The target is bacterial aspartate 1-decarboxylase: MKRVMCKGKIHRATVTEADLNYVGSITVDRTLMEEANIRPYEQVQITSLRNATRWKTYALPAPPGSGKICLNGPPALLFQPGDIVIILSLGIYEEEEISSLKPRVVFVDENNAVIRIEEHDVNEW

The starting design is a 66-residue minibinder: GKYSEAELTDIFRELVKRGSIEMEGPHDPNNIESDPVLKDAADNFVSKLKNKSKEQVEKIVEQFDQ

Predicted structure:
Amino acid sequence: MKRVMCKGKIHRATVTEADLNYVGSITVDRTLMEEANIRPYEQVQITSLRNATRWKTYALPAPPGSGKICLNGPPALLFQPGDIVIILSLGIYEEEEISSLKPRVVFVDENNAVIRIEEHDVNEW
Amino acid sequence: GKYSEAELTDIFRELVKRGSIEMEGPHDPNNIESDPVLKDAADNFVSKLKNKSKEQVEKIVEQFDQ
């Protein structure tokens, strides 16, 4: 049996740019991607805390430490600079893979710098 | 020409109805004016498109369906 599992999350990041004139993607500070186990071109879900809009697109890295969170193309109609978002990475896992999964939650400050990382144990209730 | 704000709101509503724009939680796109979450999302969409030509709007909107 396969399950869809959270494997990484960037919690309450601030959108820094929203750019209609680019090909659709989200550009994310590479440091945040690495800490949340998000690879280039991996699909992520972005949810706005302002108006609950949700967008799925692929992630591309910005320079590490830049603090950049840029929504490119059509999602720039749904998000704007200053918006607080949840960036969620989901994976599809076989049952036997799940016991070793350690989801990572990355907490950031207002400049999108990492302030804390939580690694969770999916076997704990 | 240009789409009116009401026409852009209708475009937003249709995009939500067909799943091209997703919303967290129970939001009925027929209730934009009475749902402050939908209203905020629609107003943001409209404000970004209201000064663009119909051709520009149509090209942008098509990207939601790719």

The site on the target includes a largely nonpolar helical patch (P74, A76, L77, L78), strand residues (A18, T47, A52, T53, R54, W55) and loop residues (L20, N21, Y22, R50, N51, F79, Q80). All mutations are in the binder. Every structure and change in binding described here is a prediction, not a measurement.

## Candidate 1

Would the loop mutations M23F and E24L strengthen the binder's grip on the target?

Result: No, predicted binding stays roughly where it was. Neither design can be placed reliably on the target, so there are no contacts to compare. The starting design remains the baseline.

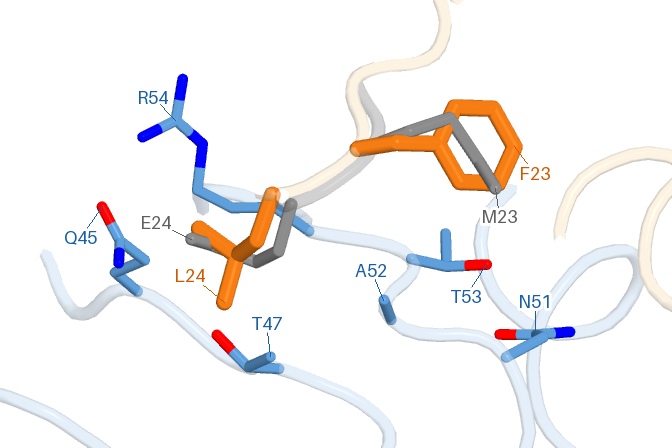
M23F and E24L are shown near target T47, A52 and R54, with old side chains gray, new ones orange and target residues blue. Throughout, dashed lines are the polar contacts of just the one model drawn; some don't hold up in repeat predictions, and the text doesn't count them.

## Candidate 2

Imagine a binder that differs from the baseline only by V37H, N44Y and F45V, all in helix 2. How would its affinity compare?

Result: Predicted affinity is far higher, and this becomes the baseline. A defined interface appears, with binder H37 against target N51 and A52, Y44 against target L77 and Q80, and V45 against target L77. Tyrosine's broad ring plausibly suits the nonpolar patch, but no mutation can be credited alone.

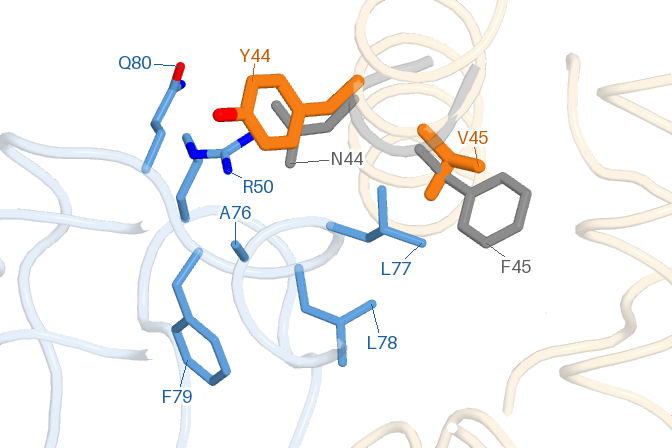
N44Y and F45V are shown with target L77, L78 and Q80.

## Candidate 3

Is E22G in the loop, with H37Q and D40W in helix 2, a gain, a loss or neutral for binding?

Result: A large predicted loss. In the baseline, binder E22 forms a backbone hydrogen bond and a salt bridge with target R54, H37 touches target N51 and A52, and D40 pairs with target R50. The candidate has no reliable placement, perhaps because both arginines lose an acidic partner.

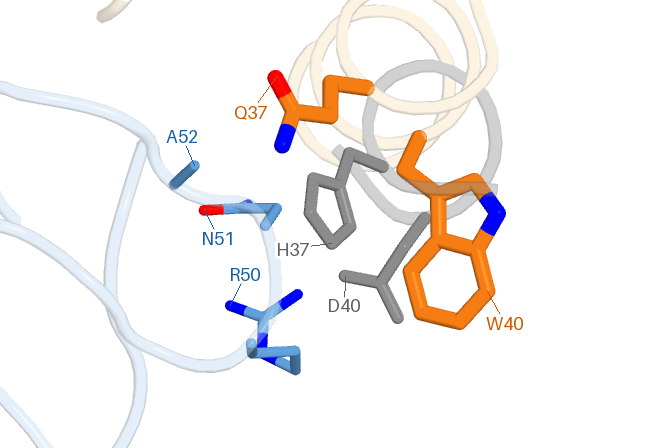
D40W and H37Q are shown with target R50, N51 and A52.

## Candidate 4

Would E22P alone make the binder better?

Result: Probably not; predicted binding is far worse, and the defined interface disappears. Proline has no backbone NH and restricts the loop's shape, so it likely disrupts backbone pairing with target R54 as well as removing the salt bridge.

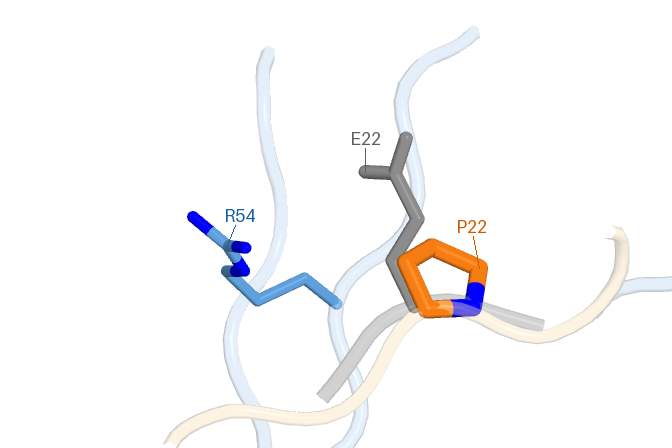
E22P is shown with target R54.

## Candidate 5

Would the loop mutations E24D and N30D tighten the grip?

Result: No, modelled binding is about the same, and the baseline stays. Although shorter, binder D24 keeps the backbone hydrogen bond to target A52 and the salt bridge to target R54. Binder position 30 makes no lasting contact in either form.

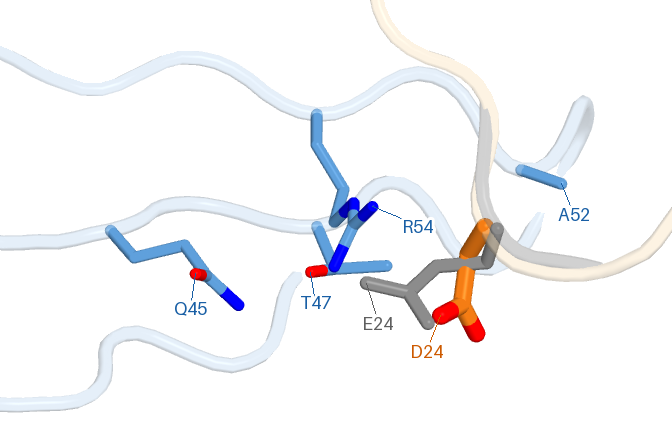
E24D is shown with target T47, A52 and R54.

## Candidate 6

Suppose the baseline acquires E22D in the loop and V45F and L49A in helix 2. How would affinity compare?

Result: Predicted affinity is comparable, and the mutations are not kept. Binder D22 preserves the backbone bond and salt bridge to target R54, and F45 meets target L77 as valine did. Binder A49 no longer reaches that leucine and E24 loses its salt bridge, but new contacts, including binder Y44 on target L78, may compensate.

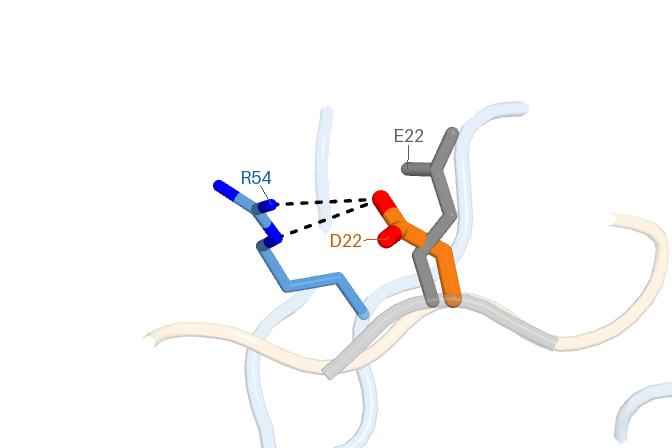
E22D is shown with target R54.

## Candidate 7

Which label fits H37T, D40E and V45M in helix 2: gain, loss or neutral?

Result: A predicted loss. Binder T37 touches target N51 but, unlike histidine, misses A52. Binder E40 keeps the salt bridge to target R50 and the hydrogen bond to N51 but no longer packs against the latter, while binder M45 still meets target L77. Looser packing around target N51 and A52 may contribute.

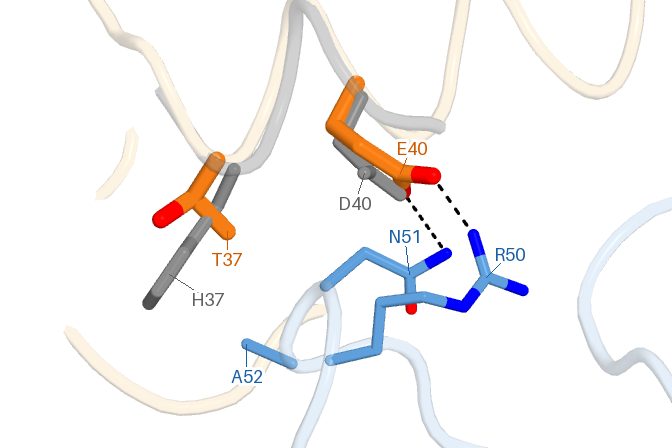
D40E and H37T are shown with target R50, N51 and A52.

## Candidate 8

Would V45I and K48R in helix 2 improve the binder?

Result: Probably, yes; predicted binding improves, and this becomes the baseline. Both positions still rest on target L77, and binder R48 adds a hydrogen bond to the backbone of target A76. Arginine's long reach and several hydrogen-bond donors suit a backbone carbonyl, although the larger I45 may also help.

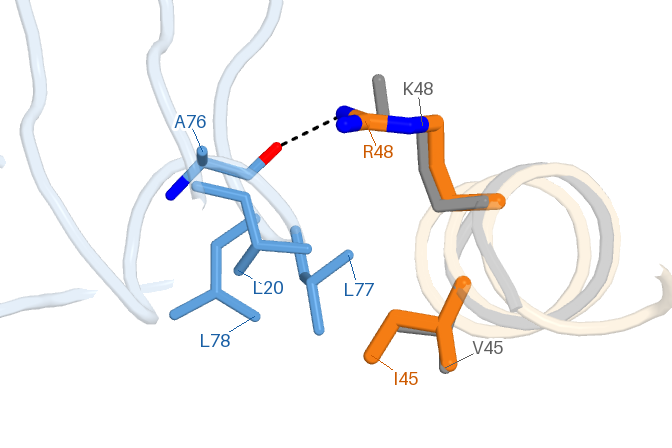
K48R and V45I are shown with target A76 and L77.

## Candidate 9

Would E24L in the loop, H37N and I45F in helix 2, and I60Y in helix 3 strengthen the grip?

Result: Yes, binding is predicted to strengthen, and all four enter the baseline. Binder L24 trades a salt bridge for packing against target R54 while keeping its backbone bond to target A52. Binder Y60 retains contact with target L20, and its longer, hydroxyl-tipped side chain also touches and hydrogen-bonds to target N21.

Binder N37 touches only target N51, F45 stays on target L77, and Y44 gains contact with target L78 and F79. Broader packing may explain the gain, but the mutations' shares cannot be separated.

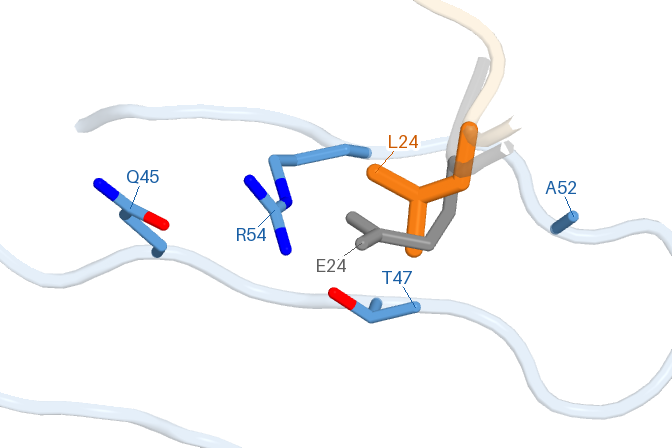
E24L is shown with target T47, A52 and R54.

## Candidate 10

Imagine the baseline with only E22Q changed in the loop. How would affinity compare?

Result: Expected affinity is roughly unchanged, and E22 stays. Binder Q22 keeps the backbone bond and packing with target R54 and adds another hydrogen bond to it. Negative charge at this position therefore seems dispensable in this baseline.

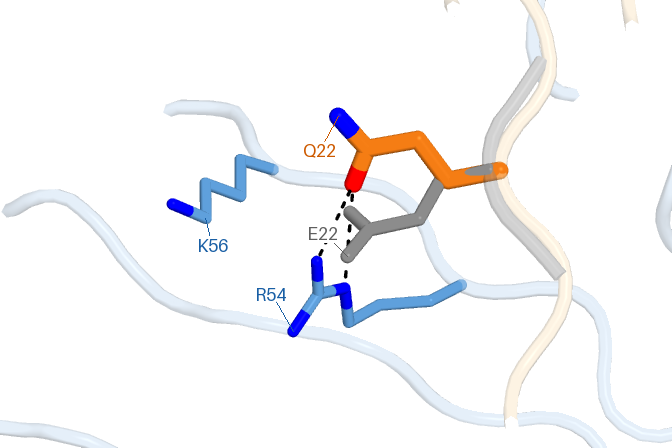
E22Q is shown with target R54 and K56.

## Candidate 11

Do L24F in the loop, Y44N in helix 2 and F64V in helix 3 amount to a gain, a loss or no change?

Result: A large predicted loss. Binder Y44 lies across target L77, L78, F79 and Q80, whereas N44 offers only hydrogen bonds. Binder F64 covers target W55, P74, L77 and L78, of which valine reaches only P74. Binder F24 keeps its backbone bond but leaves target T47 and R54. Uncovering the nonpolar patch is a likely cause, though no mutation is isolated.

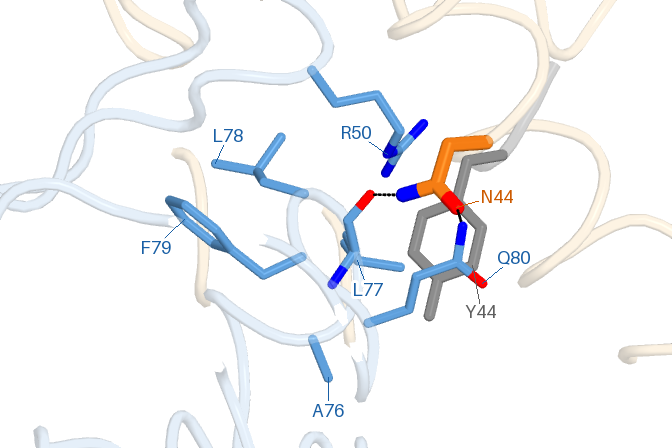
Y44N is shown with target L77, L78, F79 and Q80.

## Candidate 12

Would E22Y in the loop and Y44H in helix 2 make a better binder?

Result: Probably not; predicted binding is worse. Binder Y22 keeps the contacts with target R54, and H44 keeps tyrosine's packing and its hydrogen bonds to the target backbone at A76 and F79. Apart from binder Y60 losing its packing on target N21, the contacts offer little explanation.

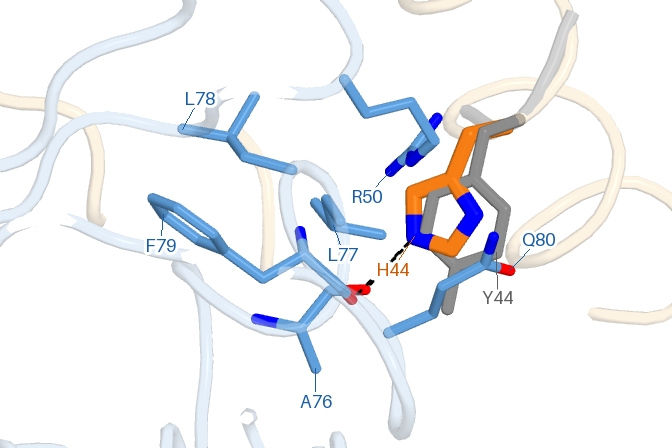
Y44H is shown with target A76, L77, F79 and Q80.

## Candidate 13

Would E22K in the loop, with Y44R, R48A and L49A in helix 2, tighten the grip?

Result: No, the predicted grip is far weaker, with no dependable placement. All three original helix residues touch target L77, and the alanines remove much of that surface. Binder K22 also brings a positive charge to the position that faces target R54. Either effect could contribute.

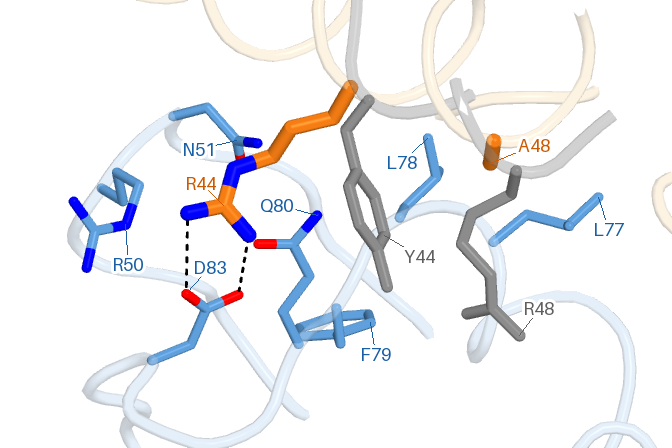
Y44R and R48A are shown with target R50, L77 and Q80.

## Candidate 14

Picture the baseline with L24F in the loop and D40E and L49N in helix 2. How would affinity compare?

Result: Predicted affinity is far lower. Binder F24 gives up leucine's packing on target R54, and polar N49 only grazes target L77. Binder E40 retains the salt bridge to target R50. Other contacts shift in both directions, so the size of the loss is not well explained.

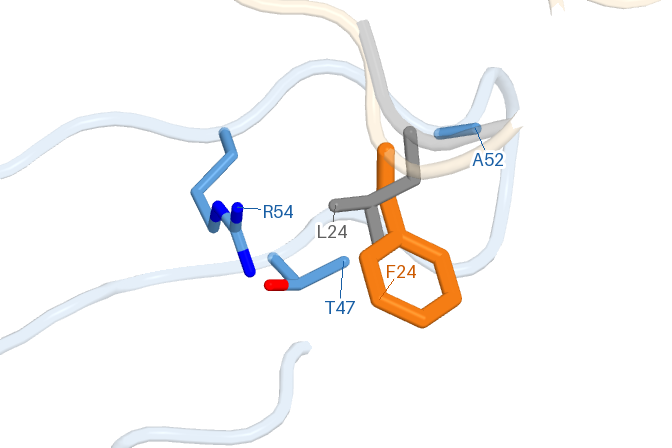
L24F is shown with target T47, A52 and R54.

## Candidate 15

Is the helix 2 combination Y44S, R48F and L49I a gain, a loss or neutral?

Result: A large predicted loss. Binder S44 hydrogen-bonds to target R50 but supplies none of tyrosine's packing. Binder F48 touches target L20 and L77 but cannot replace arginine's bond to target A76, while binder I49 still meets target L77. The lost packing and backbone bonds probably outweigh the new contacts.

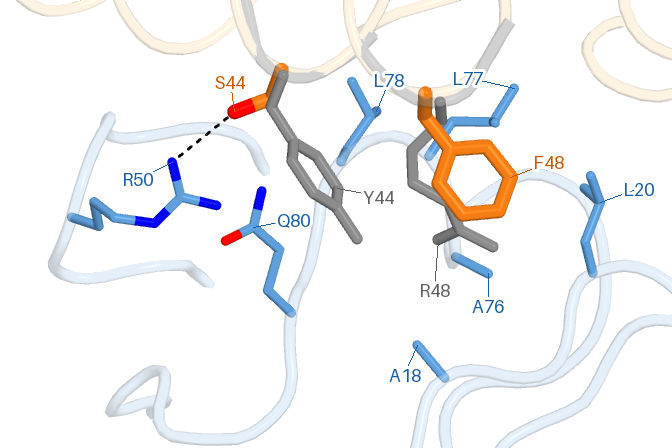
Y44S and R48F are shown with target L20, R50, A76 and L77.

## Candidate 16

Would M23I in the loop make the binder better?

Result: Probably, yes; computed binding improves, and I23 joins the baseline. The side chain's contact shifts from target T53 to A52. Branched, less flexible isoleucine may fit there better, or steady the stretch between binder positions 22 and 24, which both pair with the target backbone.

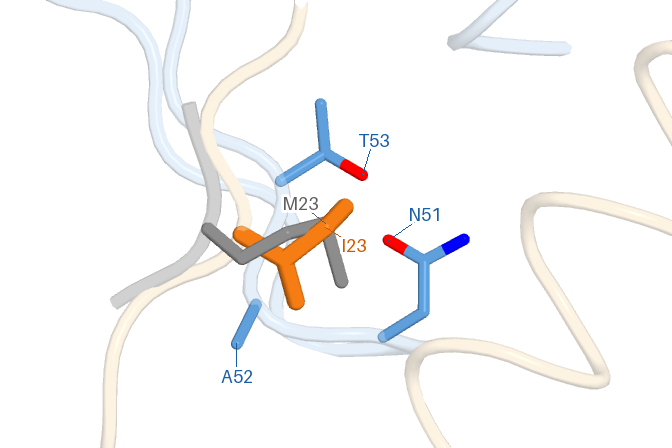
M23I is shown with target N51, A52 and T53.

## Candidate 17

Would I23V at the same loop position strengthen the grip?

Result: No, predicted binding stays about level, and I23 is retained. Where isoleucine rests on target A52, valine only brushes target N51, A52 and T53. Since this costs little, the branching near the backbone that both share may matter more than direct contact.

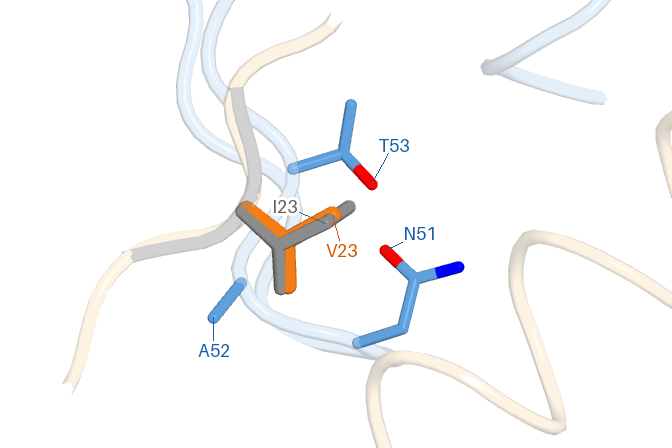
I23V is shown with target N51, A52 and T53.

## What this target wants

The best design overall is candidate 16: GKYSEAELTDIFRELVKRGSIEILGPHDPNNIESDPNLKDAADYFVSRLKNKSKEQVEKYVEQFDQ

It carries M23I, E24L, V37N, N44Y, K48R and I60Y, with position 45 back at phenylalanine. Its interface is modelled with confidence, and it is predicted to bind far better than the start.

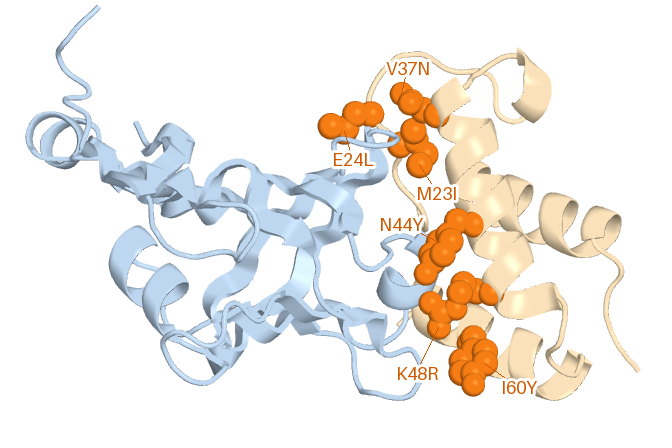
The final complex is shown with the target pale blue, the binder pale orange and side chains that differ from the start as orange spheres.

The predictions favor large side chains covering the patch around target L77. Binder Y44 and F64 spread aromatic rings across it, joined by I21, F45 and L49, while binder R48 also hydrogen-bonds to the backbone of target A76. Binder position 45 accepts several nonpolar residues, and Y60 extends the interface to target L20 and N21.

Along the target strand, they favor backbone pairing from binder positions 22 and 24 to target R54 and A52. Glutamate, aspartate or glutamine serves at 22, isoleucine or valine at 23, and leucine at 24. At the polar edge, binder D40 pairs with target R50, and binder N37 rests on target N51.

The predictions argue most directly against proline at binder position 22. They also caution against replacing binder Y44 or D40, shrinking F64, removing R48's hydrogen bond or placing phenylalanine at 24, although these changes appear only alongside other mutations.